# Side-chain changes in a nanobody against a plasmid stabilization protein

The target is a plasmid stabilization protein from Cytophagales: MQVYITPRAERNFDSIVDDIKQKWGQKTAKEFIQKVDEIFKLLKNYPLMGQVENNDIRGFQLSRQTRILYRIRDNKIIVLSFFDVRQDPKKKLG

The starting binder is this nanobody, numbered sequentially along its chain: EVQLVESGGGLVQPGRSLTLSCAASGFTTFGLSAGWYRQAPGKQRELVAAIGVGGTEYADSVKGRFTISRDNAKNSIYLQMNSLRPEDTALYYCARITRYGGTPEPFYWGQGTQVTVSS

Structure prediction before any mutation:
Amino acid sequence: MQVYITPRAERNFDSIVDDIKQKWGQKTAKEFIQKVDEIFKLLKNYPLMGQVENNDIRGFQLSRQTRILYRIRDNKIIVLSFFDVRQDPKKKLG
Amino acid sequence: EVQLVESGGGLVQPGRSLTLSCAASGFTTFGLSAGWYRQAPGKQRELVAAIGVGGTEYADSVKGRFTISRDNAKNSIYLQMNSLRPEDTALYYCARITRYGGTPEPFYWGQGTQVTVSS
């Protein structure tokens, strides 16, 4: 099953990577990118591993700070967004 | 370990074509942005073409002649270079990029493959 990412998710990803790079340096940003790549490989093999959030939307906690939202449609994994608490400090804690 | 490996460079006559390939190991390029950059002697490295879910982008100097593409099954990107000119002579680099703020920013680089266009 292939992984596809929406324009919104791409923008979310780019924003998180840039923020990490500015605050923590390029090495830490590369580690985050590698972690996302590992999770995409895992999702390809285990598409149902994320927690059901709403209807056909699933969430996966990538780290304490970052959550991935995705859906499965037409035998494709569609990544809808990346959500990172470091970019919105006013968010409620779950 | 993450690696980007370019191939397909060489010496060609003006007007001919080449296809460059970039294979990625250690990560997936599916749904994430990647690009080709080039550096001619004595010049700064410049963006040639970029690809992502939002589409493709080309430097003005290569529009209509070069085409970037992606093969998800092979975890690879390609640059088809048609109607090559001597000014296209450069070391060509594959890169993984982000586009925060609308400007492509490379994070990972390949080693480069030389393209030389001369009679």

Every structure and effect on binding described here comes from computation, not experiment.

1. Aspartate in place of Gly31 in the binder is predicted to weaken binding, so the starting design remains the parent sequence, the best so far and the base for the next change. Gly31, in the CDR1 loop, only grazes the target's Ile5. The mutant cannot be placed reliably on the target, perhaps because a charge is unwelcome beside that hydrophobic residue.

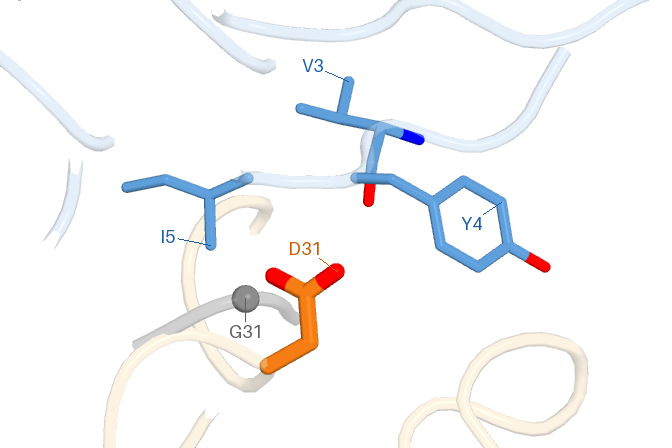
Aspartate in place of binder Gly31, with the old residue in gray, the new one in orange and target Val3, Tyr4 and Ile5 in blue. Here and below, any dashes link polar atoms that lie close in one sampled model; the text counts only contacts that most of the models share.

2. Our model estimates that phenylalanine in place of Tyr100, in the binder's CDR3, diminishes binding, and the change is dropped. Tyrosine rests against the target's Asp14, Ser15 and Asp18, while the mutant has no dependable pose. This polar patch may prefer a ring that keeps its hydroxyl.

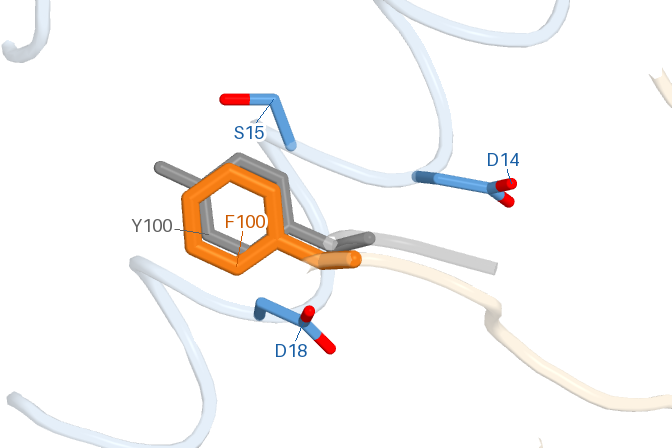
Phenylalanine in place of binder Tyr100, with target Asp14, Ser15 and Asp18.

3. Phenylalanine in place of Leu32 in CDR1 pushes predicted binding upward. Leucine packs against the target's Phe13, and the larger ring also reaches Ile5, Phe40 and Phe82. It probably fills this hydrophobic pocket more completely. The mutant becomes the parent sequence.

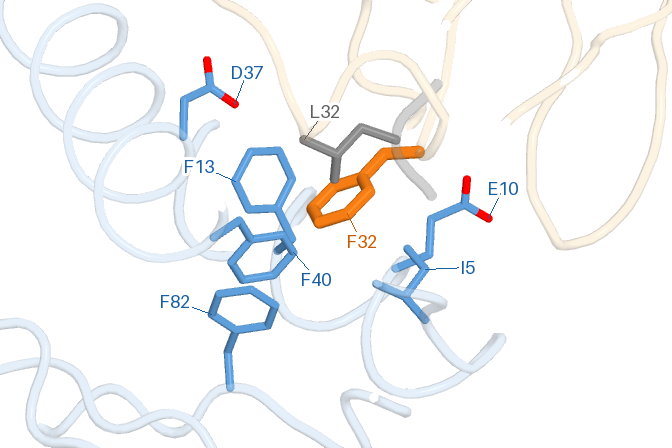
Phenylalanine in place of binder Leu32, with target Ile5, Phe13, Phe40 and Phe82.

4. Tyrosine in place of Gly31 gives a binder expected to outperform the parent sequence. Glycine has no lasting contact here, whereas tyrosine lies against the target's Val3, Ile5 and Phe40, a nonpolar surface that plausibly suits a ring better than the earlier aspartate. Among other adjustments, the binder's Gly26 backbone gains a hydrogen bond to target Lys41, while its Thr29 and Phe107 lose some packing. Tyr31 is carried forward with Phe32.

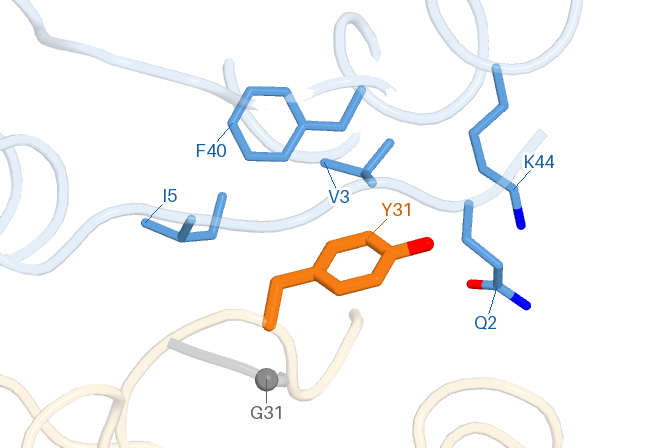
Tyrosine in place of binder Gly31, with target Val3, Ile5, Phe40 and Lys44.

5. By the model's estimate, arginine in place of Thr98 in CDR3 sharply diminishes binding. Threonine fits against the target's Asp14 and Val17, but with arginine no convincing pose emerges. The long side chain may simply lack room, despite the acidic residues nearby. Thr98 stays.

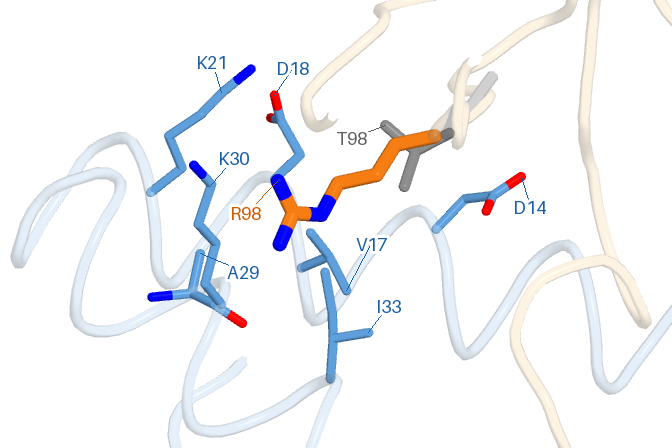
Arginine in place of binder Thr98, overlaid on the parent sequence's pose, with target Asp14, Val17, Asp18 and Lys21.

6. Basically, arginine in place of Gly52 in CDR2 leaves predicted binding where it was. Like glycine, it only brushes the target's Glu10, forming no salt bridge. Elsewhere, binder Thr29 gains a hydrogen bond to target Asp37, and binder Tyr108 loses its packing against target Ile33. The change is not kept.

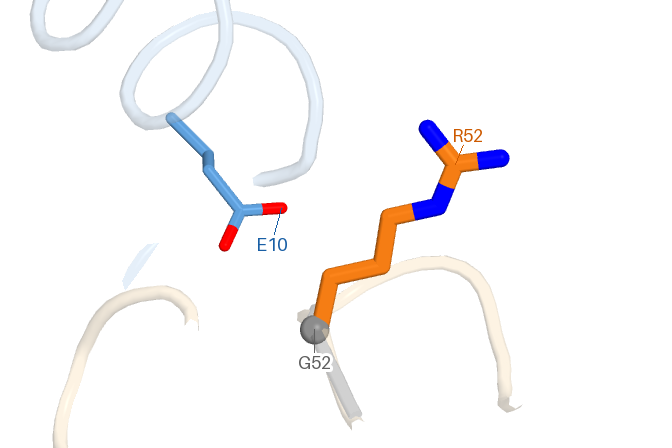
Arginine in place of binder Gly52, with target Glu10.

7. Serine in place of Glu105 in CDR3 is predicted to bind on par with the parent sequence, which stands. A salt bridge to the target's Lys21 becomes a hydrogen bond, suggesting that a neutral polar partner serves this lysine about as well as a charged one.

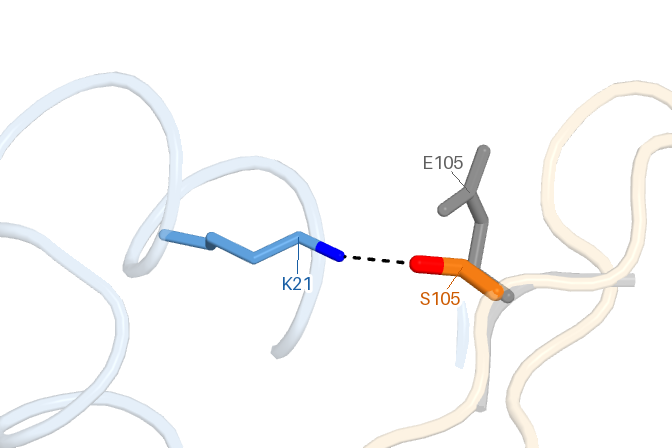
Serine in place of binder Glu105, with target Lys21.

8. Our model estimates that isoleucine in place of Phe27 in CDR1 makes little difference to binding. Phenylalanine leans on the target's Glu38, and isoleucine adds Gln34 and Asp37. However, the bond from the binder's Gly26 backbone to target Lys41 disappears, possibly offsetting the wider contact. Phe27 is retained.

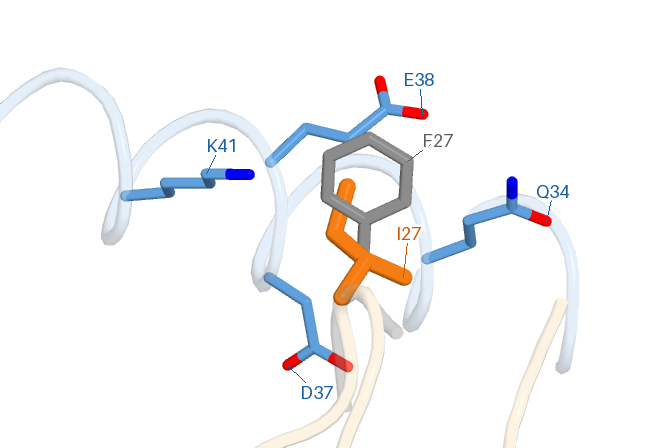
Isoleucine in place of binder Phe27, with target Gln34, Asp37, Glu38 and Lys41.

9. Histidine in place of the binder's Gly52 moves predicted binding neither up nor down. It hardly meets the target's Glu10, just as with glycine and arginine. The position seems to have room for larger side chains without rewarding them, and glycine stays.

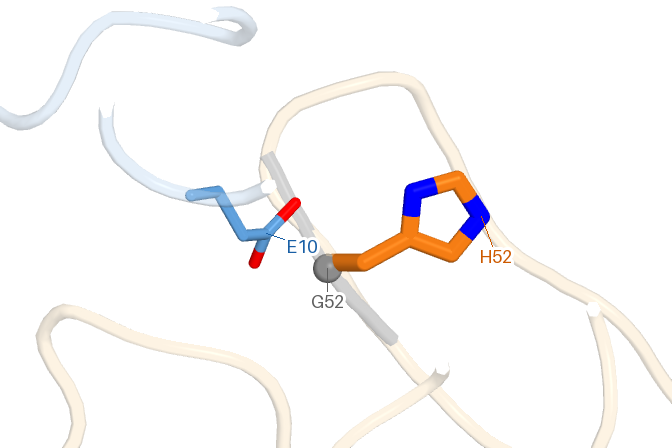
Histidine in place of binder Gly52, with target Glu10.

10. Glycine in place of Val53 in CDR2 is expected to make a poorer binder than the parent sequence. The backbone hydrogen bond to the target's Glu10 survives, but valine's packing against Ile5, Thr6, Pro7 and Glu10 is gone. The side chain apparently matters in its own right, so valine remains.

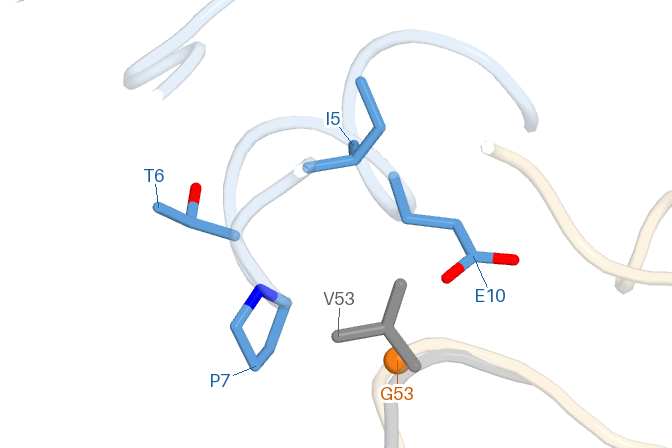
Glycine in place of binder Val53, with target Ile5, Thr6, Pro7 and Glu10.

11. The model finds binding about the same with glutamate in place of the binder's Tyr100, and the change is set aside. Glutamate still touches the target's Ser15 and Asp18, but loses Asp14 and brings a like charge near Asp18. The bond from binder Gly26 to target Lys41 also goes. These contacts do not explain the tolerance, though the contrast with phenylalanine suggests that a polar tip helps.

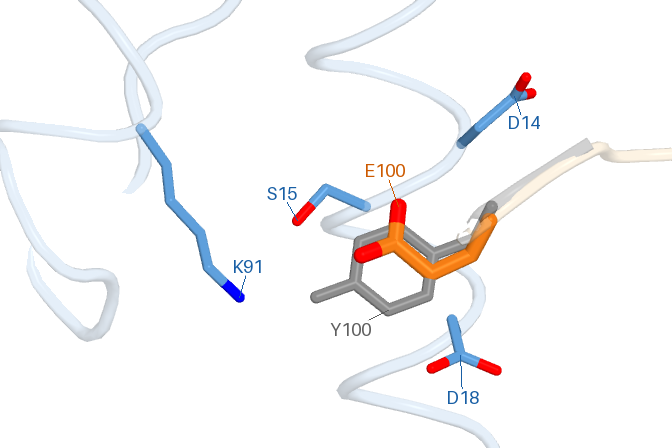
Glutamate in place of binder Tyr100, with target Asp14, Ser15 and Asp18.

12. Serine in place of the binder's Thr98 pushes predicted binding steeply downward and is discarded. Serine loses the target's Val17 and scarcely reaches Asp14, and new hydrogen bonds from binder Thr29 and Tyr108 do not compensate. Since serine lacks only a methyl group and arginine also fares badly, this site appears to need a close fit.

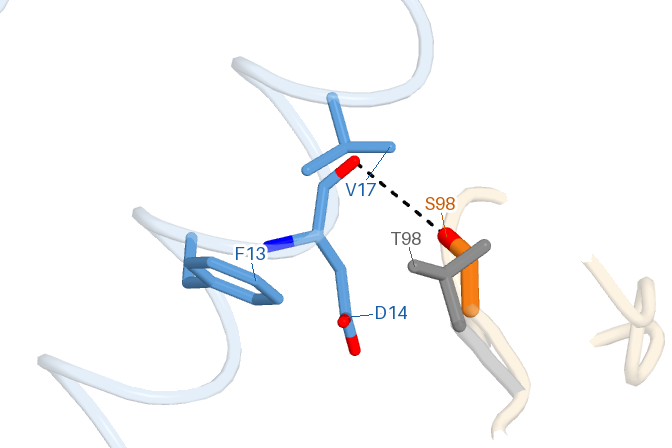
Serine in place of binder Thr98, with target Phe13, Asp14 and Val17.

13. Proline in place of Phe32 gives a far poorer predicted binder than the parent sequence. It keeps contact with the target's Glu10 and Phe13 but gives up Ile5, Val36, Phe40 and Phe82. The nanobody shifts, and its Tyr31 leaves target Val3 and Ile5. Proline probably underfills the pocket and may also distort the loop, so Phe32 stays.

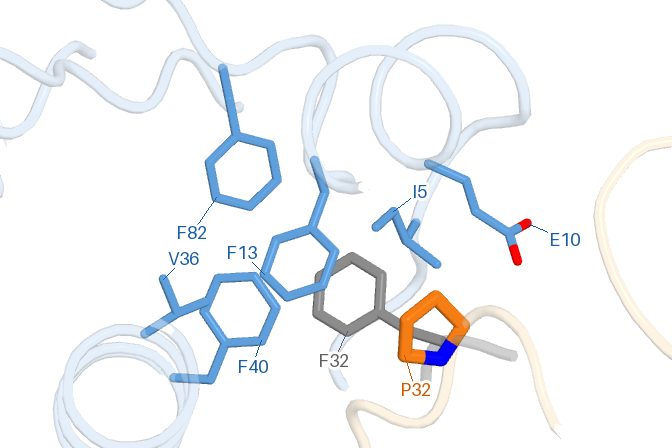
Proline in place of binder Phe32, with target Ile5, Phe13, Val36, Phe40 and Phe82.

14. Our model estimates that glutamate in place of the binder's Phe27 leaves binding essentially unchanged. It packs against the target's Glu38, as the ring does, and also against Lys41, whose positive charge may soften the repulsion from Glu38. Binder Val53 and Tyr108 lose some packing. The parent sequence stands.

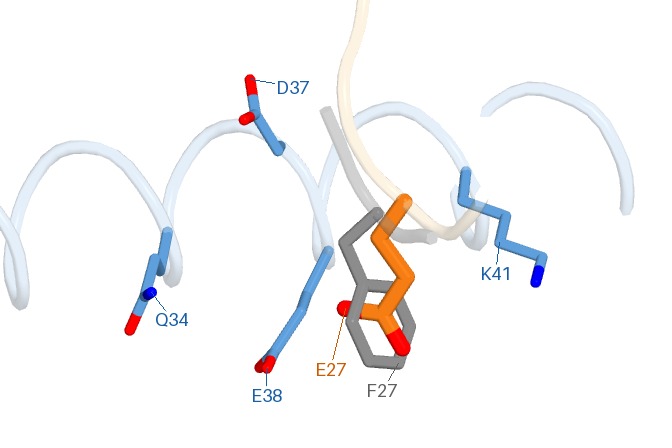
Glutamate in place of binder Phe27, with target Gln34, Asp37, Glu38 and Lys41.

15. Basically, glutamine in place of Tyr108 in CDR3 does not move predicted binding. Tyrosine lies against the target's Lys30 and Ile33, while glutamine finds no stable partner, and binder Tyr31 and Phe32 each shed some contact. The packing at position 108 therefore seems dispensable, but the change is not adopted.

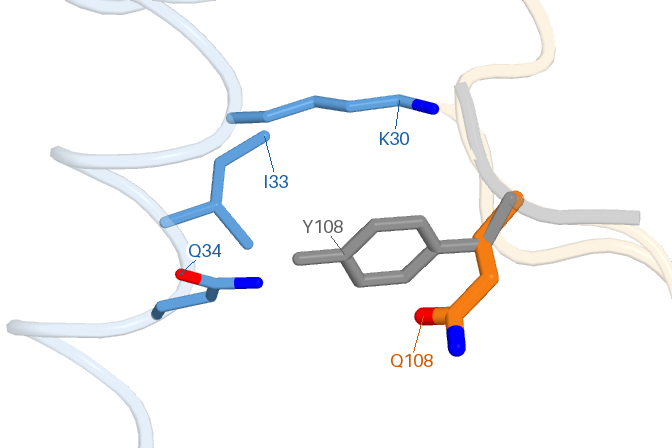
Glutamine in place of binder Tyr108, with target Lys30, Ile33 and Gln34.

16. Aspartate in place of the binder's Phe32 is predicted to bind far more weakly than the parent sequence and is dropped. The ring nestles among the target's Ile5, Phe13, Val36, Phe40 and Phe82, whereas the mutant has no trustworthy pose. Burying a negative charge in this greasy pocket, close to target Glu10, is probably costly.

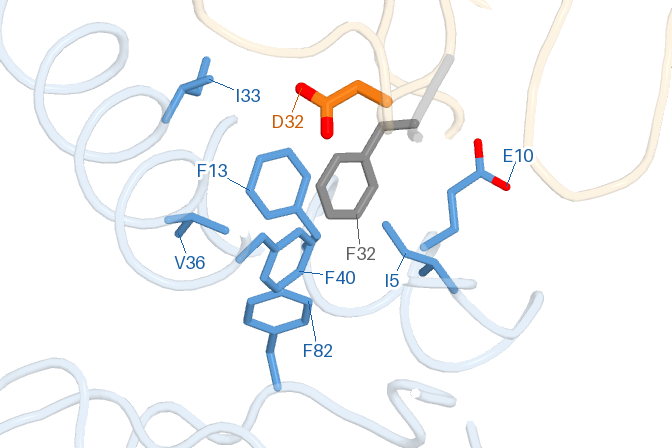
Aspartate in place of binder Phe32, with target Ile5, Glu10, Phe13, Val36, Phe40 and Phe82.

17. Our model estimates that asparagine in place of Thr29 in CDR1 boosts binding. Threonine only skims the target's Asp37, while asparagine hydrogen-bonds to it, perhaps because its amide reaches farther. Binder Tyr31 also gains a hydrogen bond to target Lys44, although binder Val53 loses touch with target Thr6. The change is kept.

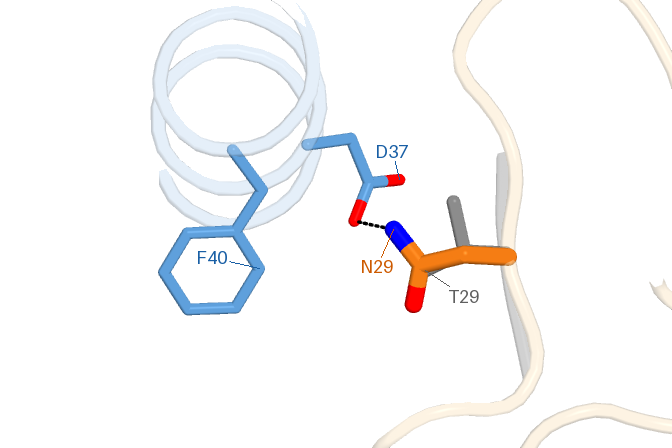
Asparagine in place of binder Thr29, with target Asp37 and Phe40.

The best design of the series combines Asn29, Tyr31 and Phe32, has a confidently modelled interface, and is predicted to bind far better than the start: EVQLVESGGGLVQPGRSLTLSCAASGFTNFYFSAGWYRQAPGKQRELVAAIGVGGTEYADSVKGRFTISRDNAKNSIYLQMNSLRPEDTALYYCARITRYGGTPEPFYWGQGTQVTVSS

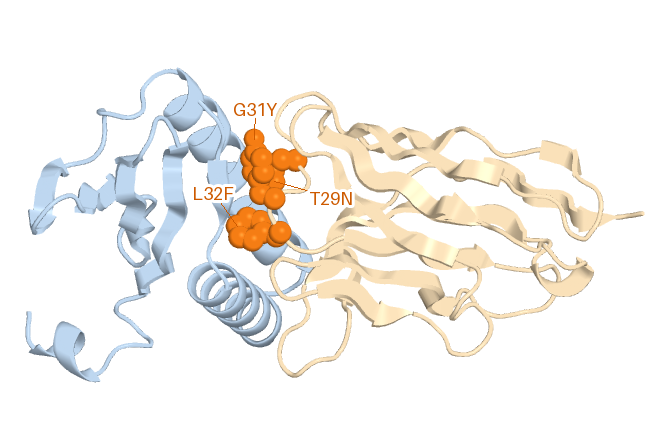
The final complex, with the target in pale blue, the binder in pale orange and the side chains that differ from the start as orange spheres.

So what does this target want from a binder? The predictions favor aromatic side chains on its hydrophobic patch, with binder Phe32 in the pocket around target Phe13, Phe40 and Phe82, and binder Tyr31 across target Val3, Ile5 and Phe40. They also favor the compact, branched side chains of binder Val53 and Thr98.

Around that core, the target's acidic residues appear to want polar partners: binder Asn29 for target Asp37, and a polar-tipped side chain at binder position 100 near target Ser15 and Asp18. The final model also keeps a salt bridge from binder Arg96 to target Asp37 and hydrogen bonding from binder Ser33 to target Glu10, though no mutant tests either.

Binder positions 27, 52, 105 and 108 tolerate the changes tried without a predicted gain. The predictions argue against aspartate at 31 or 32, proline at 32, glycine at 53 and phenylalanine at 100, and against trading Thr98 for either the smaller serine or the bulky arginine.